An antibody Fv against a DUF982 domain protein

The surface covered in this case is a largely helical face of a DUF982 domain-containing protein from the Rhizobium/Agrobacterium group. One helix presents basic and nonpolar side chains, with a hydrophobic patch beside it and a loop bearing a glutamate at its end. All structures and outcomes here are computed, not measured: each effect comes from comparing how well predicted interfaces score.

Target: MELGGIGKYRVVRNTREAAECLLDQWPVHDGTAYKAAIRMCRHVLCGEQPVDYARQDFIAAAVEAFIHVDQPRF

Starting Fv: VH: EVQLLESGGGLEQPGGSLRLSCVVSGFTVGSAGMNWVRQAPGKGLEWVAIILQIGGNTYHADSVKGRFTISRDDSKNTLFLQMNNLRAEDTAVYYCTTPPYDPYLGAFAFWGQGTLVTVSS VL: DIVMTQSPLSLPVSPGEPASISCRSTQSLLFLGLNFLDWYLQKPGQSPQLLIYLASDRFSGVPDRFSGSGSGTYFTLKISRVEAEDFGVYYCVQDYDVSKTFGQGTKLEIK

Predicted structure:
């Protein structure tokens, strides 16, 4: 996935790495999709939801923040 | 507009069985996680079970695990709760619930009117 | 499981007065800067309705007289000026674990 500024690139392989991106590299922390992605990451990490839901919500948060996503790994 | 309509409650003996239904309109049952929550007369709210959006995985509260089974029928847009080996403590109003409309911000944003289950000798 | 404890269990108020309800959890509900605690109101004869999610965010259509605050293990719901439609039972619920434990409820009732 290409995250952050132009030319920055990060591979996201699992839910924990997605959560780290949401914490460390997100331009805006008040978006509805951003908060939904964090909530879904928690639910996936506690075993309540399948990993694919975190991937879907992570992509939605990226769209909300205008971040390009290229073939998410998880 | 999202609407949830529970049915199938009634009077049953301990050890008996009931099947609750929740007919959903305004969205597709399989497009969001769906829950059952119950409230015993004069008591607080207790979460019972969830069925996930994709894959259909289910989780149940310890108090009902092994006796109750949540399920859905996407073709009928209906959520179910199969209740076996009923006990007096299962007496409650049962609600089906869905998360908030656009974002995945809570598990209990939309509620039905509830259906009463009474278990007594 | 996470135990949620509300205080008070009964809160008589007159319309126009402020109200404050607390909720305490046996472990932190904080994850990545967000607190996984929701507030619901159940009015007499009605199904519960979401008021506040993630400790402090108002659900769509909820008046700004309702505010939520707190972090970690201690949370507060405040009503700046109670109106007739606000009477009922308030619940906190944790959404941190798969088991969605509720507080006992706080009955907001006319003084």
């Amino acid at each position: 996935m290409e995250l952050g500024g132009i030319g920055k690139y990060r591979v996201v392989r699992n839910t924990r790495e997605a959560a780290e991106c949401l914490l460390d590299q997100w331009p805006v922390h008040d978006g509805t999709a951003y908060k939904a992605a964090i909530r879904m990451c928690r639910h996936v990490l506690c075993g309540e939801q399948p990993v694919d839901y975190a991937r879907q919500d992570f992509i939605a948060a990226a769209v909300e923040a205008f971040i390009h996503v290229d073939q998410p790994r998880f | 507009e999202v609407q949830l309509l529970e049915s199938g409650g009634g009077l049953e003996q301990p050890g008996g069985s009931l099947r609750l239904s929740c007919v959903v309109s305004g969205f597709t049952v399989g497009s969001a996680g769906m829950n059952w929550v119950r409230q015993a007369p004069g008591k607080g709210l207790e979460w019972v079970a969830i069925i996930l959006q994709i894959g259909g995985n289910t989780y149940h509260a310890d108090s009902v695990k092994g006796r109750f089974t949540i399920s859905r029928d996407d073709s009928k847009n209906t959520l179910f709760l199969q209740m076996n080996n009923l006990r007096a403590e299962d007496t409650a109003v049962y609600y089906c619930t869905t998360p908030p409309y656009d974002p995945y911000l809570g598990a209990f944003a939309f509620w039905g009117q509830g259906t009463l289950v009474t278990v007594s000798s | 499981d996470i135990v949620m404890t509300q205080s008070p269990l009964s809160l008589p108020v007159s319309p126009g007065e402020p109200a404050s309800i607390s909720c305490r959890s046996t472990q932190s509900l904080l994850f990545l800067g967000l607190n996984f605690l929701d507030w619901y109101l159940q009015k007499p004869g009605q199904s519960p309705q979401l008021l506040i999610y993630l400790a402090s965010d108002r659900f769509s259509g909820v008046p700004d007289r309702f505010s939520g605050s707190g972090s970690g293990t201690y949370f507060t719901l405040k009503i700046s000026r109670v109106e007739a439609e606000d009477f009922g039972v308030y619940y906190c619920v944790q959404d941190y674990d798969v088991s969605k434990t509720f507080g006992q409820g706080t009955k907001l009732e006319i003084k």

Binder residues are marked HC (heavy chain) or LC (light chain) and numbered sequentially along each chain, without an antibody numbering scheme. Unmarked residues are the target's. Each step is made on, and compared with, the working design, the best so far.

The first step is HC I54D/P99R. HC I54, in CDR-H2, makes a backbone hydrogen bond to Y53, while HC P99, in CDR-H3, has no lasting target contact. Predicted binding is improved, and the pair enters the working design. HC D54 only grazes Y53, but HC R99 forms a salt bridge with E48 and a hydrogen bond to H43. These bonds plausibly outweigh its closeness to the positive R39, although this step does not separate the substitutions.

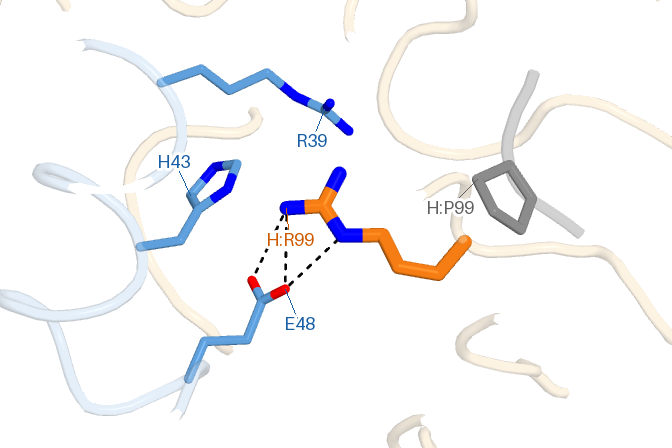
HC P99R near R39, H43 and E48, with the old side chain gray, the new one orange and target residues blue. Only one of the repeated predictions is pictured each time, with dashes for its possible hydrogen bonds; the text follows the consensus of the predictions, so the two can differ.

Step 2, HC A107G, removes the methyl group of a CDR-H3 alanine that makes no stable contact. Predicted binding is essentially unchanged, and the alanine stays. The glycine also keeps clear of the target, so the methyl group seems to contribute little.

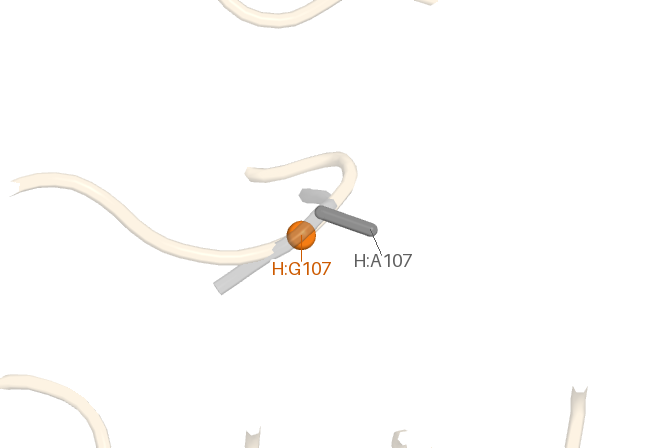
HC A107G, with no target residue close enough to be drawn.

In step 3, HC L52G/D102N, the CDR-H2 leucine rests against E48 and the CDR-H3 aspartate has a backbone hydrogen bond to R39. The pair leaves predicted binding about the same and is not kept. Both new residues only brush the target, but HC I50 now lies against E48 and HC Y59 against G47, which may compensate.

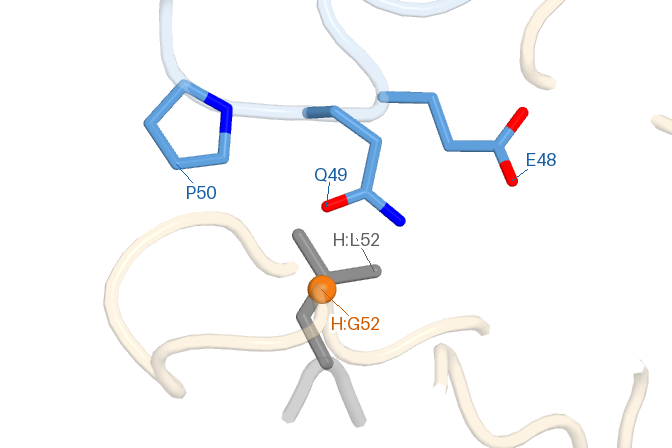
HC L52G beside E48, Q49 and P50.

Step 4, HC R99P/A107G, replaces the arginine bonded to H43 and E48, along with the noncontacting alanine. Predicted binding is reduced. The proline holds no target residue, and HC Y101 loses its contact with M40. Since HC A107G alone is neutral, the loss points to the arginine, which therefore probably accounts for the gain in step 1.

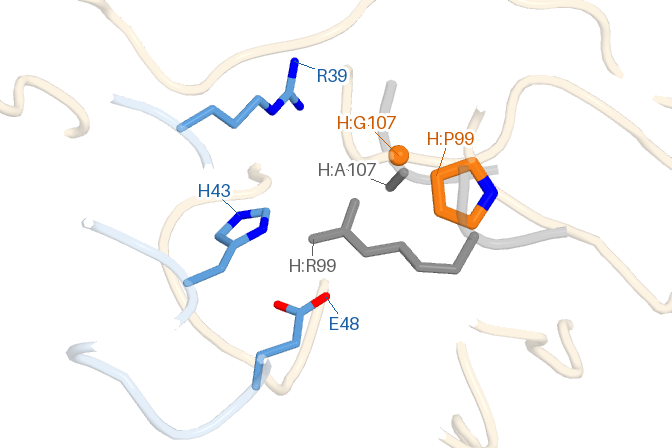
HC R99P/A107G with R39, H43 and E48.

Step 5 is HC D102Y, at the aspartate with the backbone bond to R39. There is no appreciable change in predicted binding, and the working design stands. The tyrosine lies against T32, A33 and A36 and hydrogen-bonds to the A33 backbone, but the bond from HC R99 to H43 and the contact of HC Y101 with M40 disappear. Gains and losses apparently cancel.

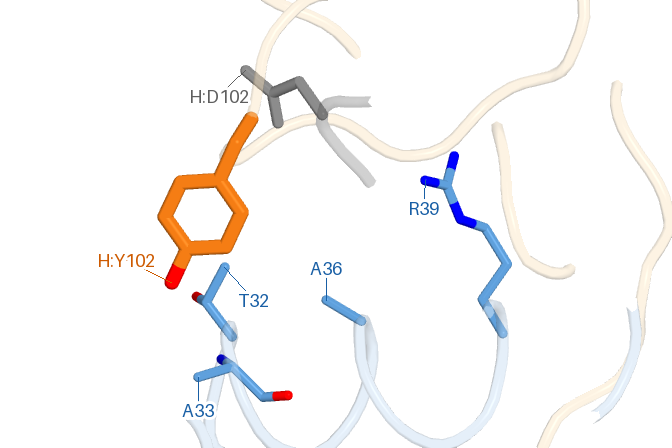
HC D102Y among T32, A33, A36 and R39.

Step 6 combines HC G106N with LC L34K. The CDR-H3 glycine skims R39, and the CDR-L1 leucine sits against K35 and I38. Predicted binding is effectively unchanged, so neither is adopted. The asparagine finds no partner, while the lysine retains contact with I38 and hydrogen-bonds to the H29 backbone. Its long aliphatic stem may stand in for the leucine.

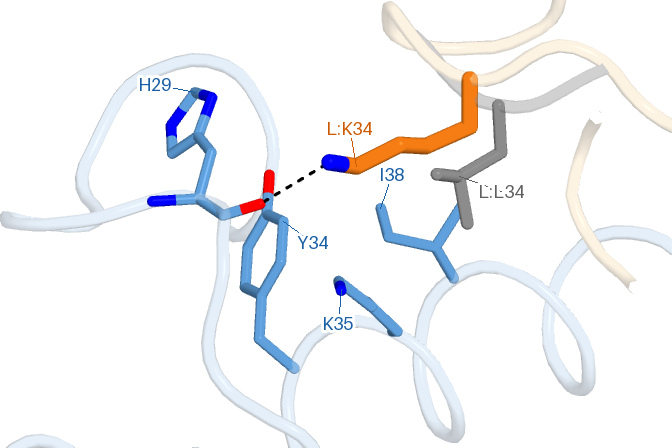
LC L34K with H29, Y34, K35 and I38.

Step 7, HC R99D/LC L32R, alters the arginine paired with E48 and a CDR-L1 leucine that contacts A19, L23 and I38. Predicted binding is sharply reduced, and no reliable pose emerges from which to read contacts. An aspartate could repel E48, and an arginine could be costly on a nonpolar patch, but their effects cannot be told apart.

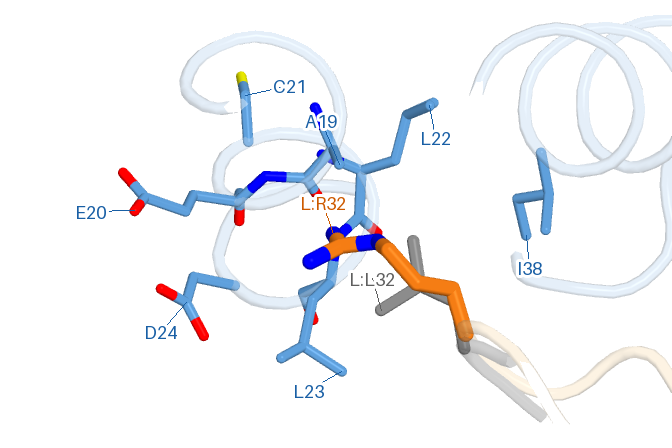
LC L32R laid onto the earlier design's pose, near A19, E20, L23 and I38.

Step 8, LC F31L, concerns a CDR-L1 ring that lies across I38, C41, R42 and L45. The substitution reduces predicted binding. Leucine reaches only R42, which suggests that being hydrophobic is not enough here and that the breadth of the ring is needed to span the patch.

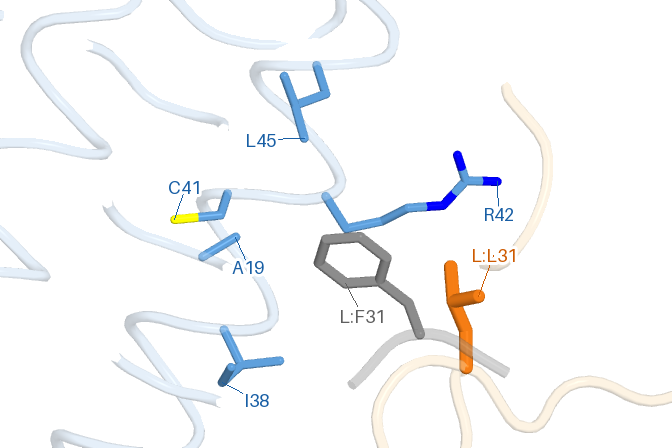
LC F31L against A19, I38, C41, R42 and L45.

In step 9, HC R99K/LC D95Y, the arginine is bonded to H43 and E48, and the CDR-L3 aspartate lies near the similarly charged E48. Predicted binding is greatly reduced, with no dependable pose. Lysine keeps the charge but lacks arginine's spread of hydrogen-bond donors, and tyrosine adds bulk where the aspartate bridged to R39 in the starting design. Either could be responsible.

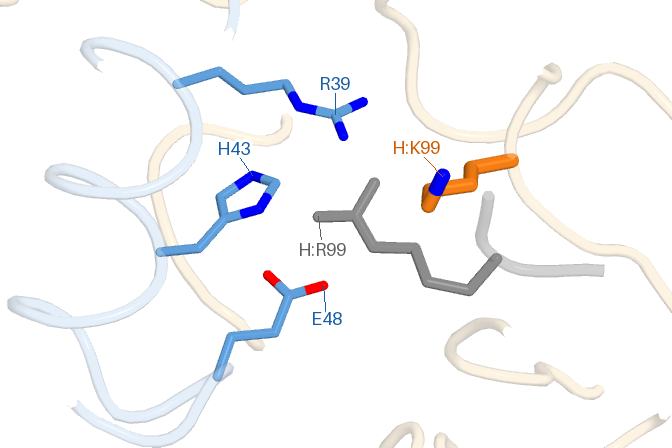
HC R99K with R39, H43 and E48.

Step 10 is HC A107Q/LC N35S, in CDR-H3 and CDR-L1, where neither original residue has a persistent contact. With this pair predicted binding is improved, and both join the working design. The glutamine lies against M40, H43 and Q49, hydrogen-bonds to H43 and makes a backbone hydrogen bond to R39. HC G33 also gains a main-chain bond with E48. A long, neutral, polar side chain seems to fill space that alanine and glycine leave empty. The serine stays off the target, though an indirect contribution remains possible.

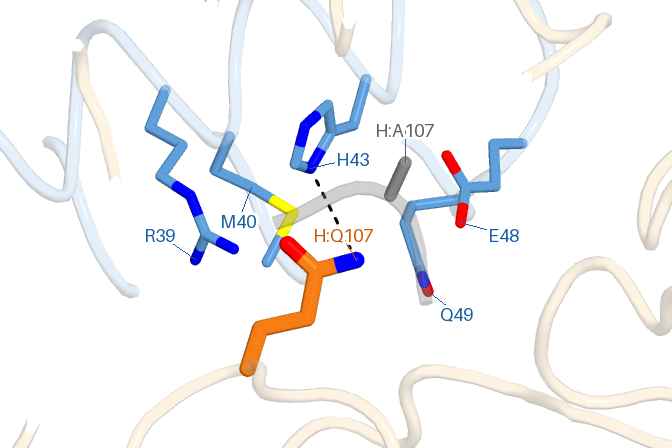
HC A107Q among R39, M40, H43, E48 and Q49.

Step 11, LC K100S, replaces a CDR-L3 lysine that forms a salt bridge with E48. A large reduction in predicted binding follows. The serine makes no lasting contact, the pose shifts, and HC G33, HC L52 and HC Q53 lose contacts along the loop from G47 to Q49. The lysine probably helps hold that loop where the heavy chain can grip it.

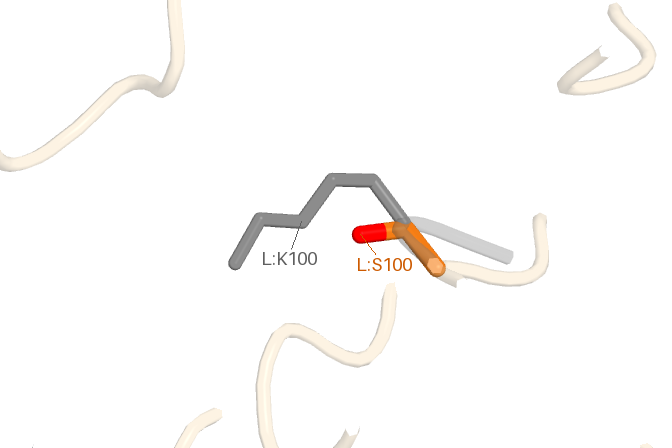
LC K100S, with the old binder laid onto the new pose and no target residue close enough to be drawn.

Step 12, HC F108Y/LC F36I, changes a CDR-H3 phenylalanine resting on R39 and a CDR-L1 phenylalanine covering I38, R39 and R42. Predicted binding is strongly reduced. The tyrosine comes away from the target, the isoleucine keeps only R42, and HC R99 loses H43. Flat rings stack well along arginine side chains, so disturbing them is a plausible cause, though the share of each is unknown.

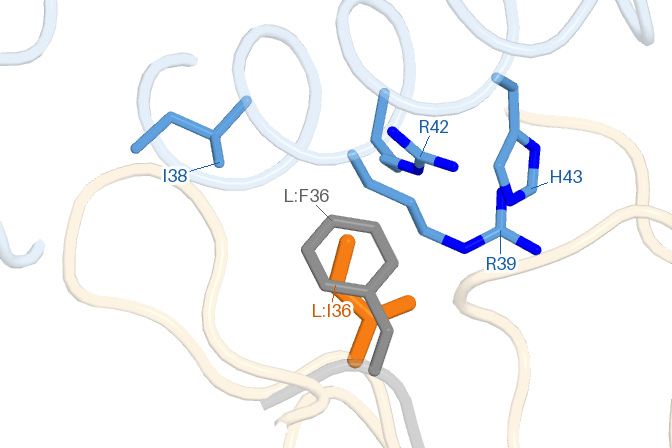
LC F36I beside I38, R39, R42 and H43.

Step 13 is HC Y101D/LC Y96L. The CDR-H3 tyrosine contacts M40, Y53, Q56 and D57, hydrogen-bonding to the last, while the CDR-L3 tyrosine lies against R42 and has a backbone bond to it. Here predicted binding is reduced. The leucine preserves both interactions with R42, whereas the aspartate touches only Y53, and HC Q107 loses its bonds to R39 and H43. The contacts suggest that the heavy-chain substitution costs more, but neither is tested alone.

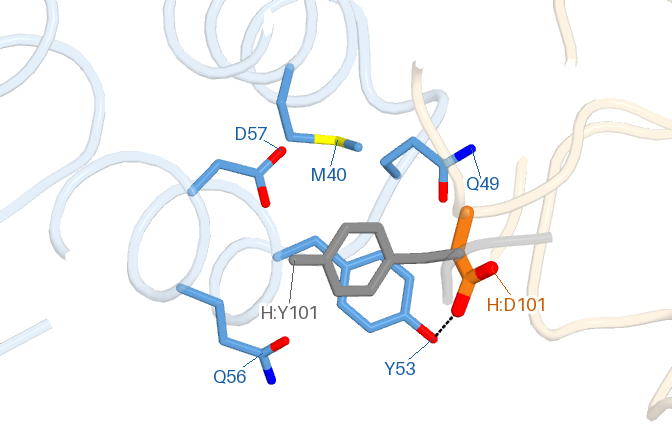
HC Y101D with M40, Q49, Y53, Q56 and D57.

Step 14, LC L32Y, acts on the leucine that contacts A19, L23 and I38. Predicted binding is improved, and the tyrosine is carried into the working design. It keeps those partners and extends to E20, while its neighbor LC F31 gains A19. A larger ring with a polar tip appears to suit a nonpolar patch with a charged rim.

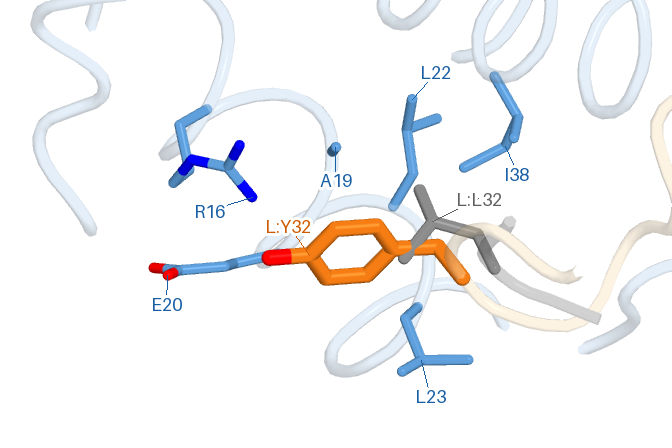
LC L32Y among R16, A19, E20, L22, L23 and I38.

Step 15, LC F31Q, replaces the ring that now spans A19, I38, C41, R42 and L45. This time predicted binding is severely reduced. Glutamine touches and hydrogen-bonds to R42 but abandons the rest, and the salt bridge from HC R99 to E48 is lost. As with leucine, the likely cost is uncovering the hydrophobic patch, which a new hydrogen bond does not repay.

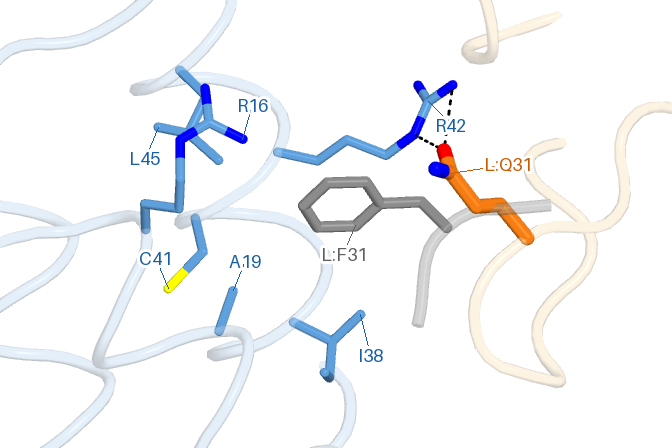
LC F31Q with R16, A19, I38, C41, R42 and L45.

In step 16, HC G33Y, the original CDR-H1 residue has a main-chain hydrogen bond with E48. The result is reduced predicted binding. The tyrosine hydrogen-bonds to R39 and lies against E48 and Q49, but the main-chain bond is gone, as are the bonds from HC R99 to E48 and Q49. Glycine probably permits a close approach of the loop that a ring obstructs.

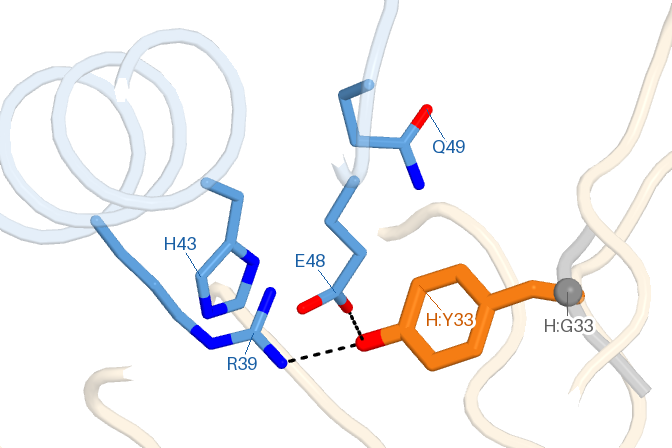
HC G33Y near R39, H43, E48 and Q49.

Step 17, LC F36Y/Y96V, alters the phenylalanine over I38, R39 and R42 and the tyrosine against R42. Predicted binding is reduced by a wide margin. The new tyrosine hydrogen-bonds to the backbone of I38 and R39 but no longer nestles against I38, and the valine keeps only the backbone bond to R42. HC R99 also loses its salt bridge. The hydroxyl may crowd the helix, or the valine may leave R42 too exposed.

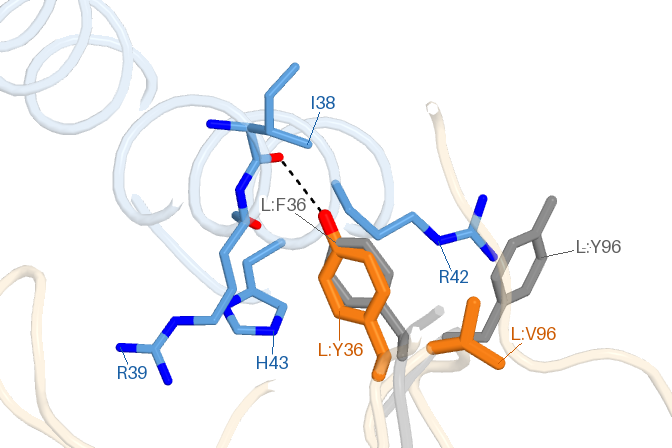
LC F36Y/Y96V beside I38, R39, R42 and H43.

The best design overall is that of step 14, carrying HC I54D/P99R/A107Q and LC L32Y/N35S. Its predicted binding is greatly improved over the start, and its interface is modelled with confidence.

Final Fv: VH: EVQLLESGGGLEQPGGSLRLSCVVSGFTVGSAGMNWVRQAPGKGLEWVAIILQDGGNTYHADSVKGRFTISRDDSKNTLFLQMNNLRAEDTAVYYCTTRPYDPYLGQFAFWGQGTLVTVSS VL: DIVMTQSPLSLPVSPGEPASISCRSTQSLLFYGLSFLDWYLQKPGQSPQLLIYLASDRFSGVPDRFSGSGSGTYFTLKISRVEAEDFGVYYCVQDYDVSKTFGQGTKLEIK

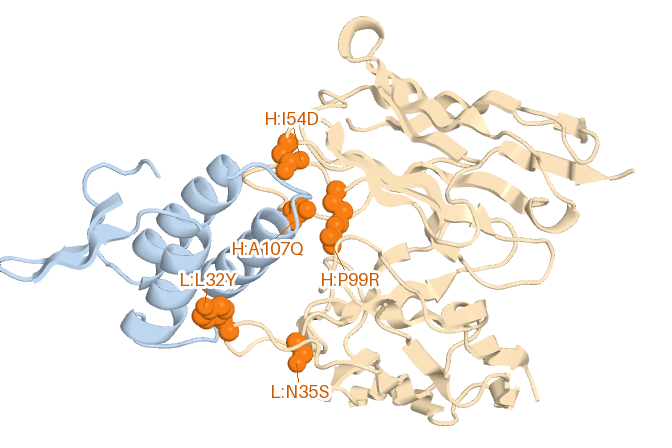
The final complex, with the target pale blue, the binder pale orange and side chains that differ from the start as orange spheres.

On this target, the predictions favor aromatic cover for the helical face and charged or polar partners for its adjoining loop. The patch around A19, L23, I38 and L45 prefers phenylalanine at LC 31 and tyrosine at LC 32. E48 is best met by arginine at HC 99 and lysine at LC 100, with glycine at HC 33 allowing backbone contact. Glutamine at HC 107 appears to suit the space by M40 and H43.

On the weaker evidence of paired substitutions, the rings of LC F36, LC Y96 and HC F108 are worth keeping along R39 and R42, as is HC Y101 by M40 and D57. In the final model, LC D57, LC D95 and LC D97 pair with K35, R39 and R42, respectively. HC 52, HC 102, HC 106 and LC 34 tolerate the substitutions tried. The predictions disfavor smaller or polar side chains at LC 31, bulk at HC 33 and loss of either positive partner of E48, and they give little reward for new contacts that displace the bonds around H43 and E48.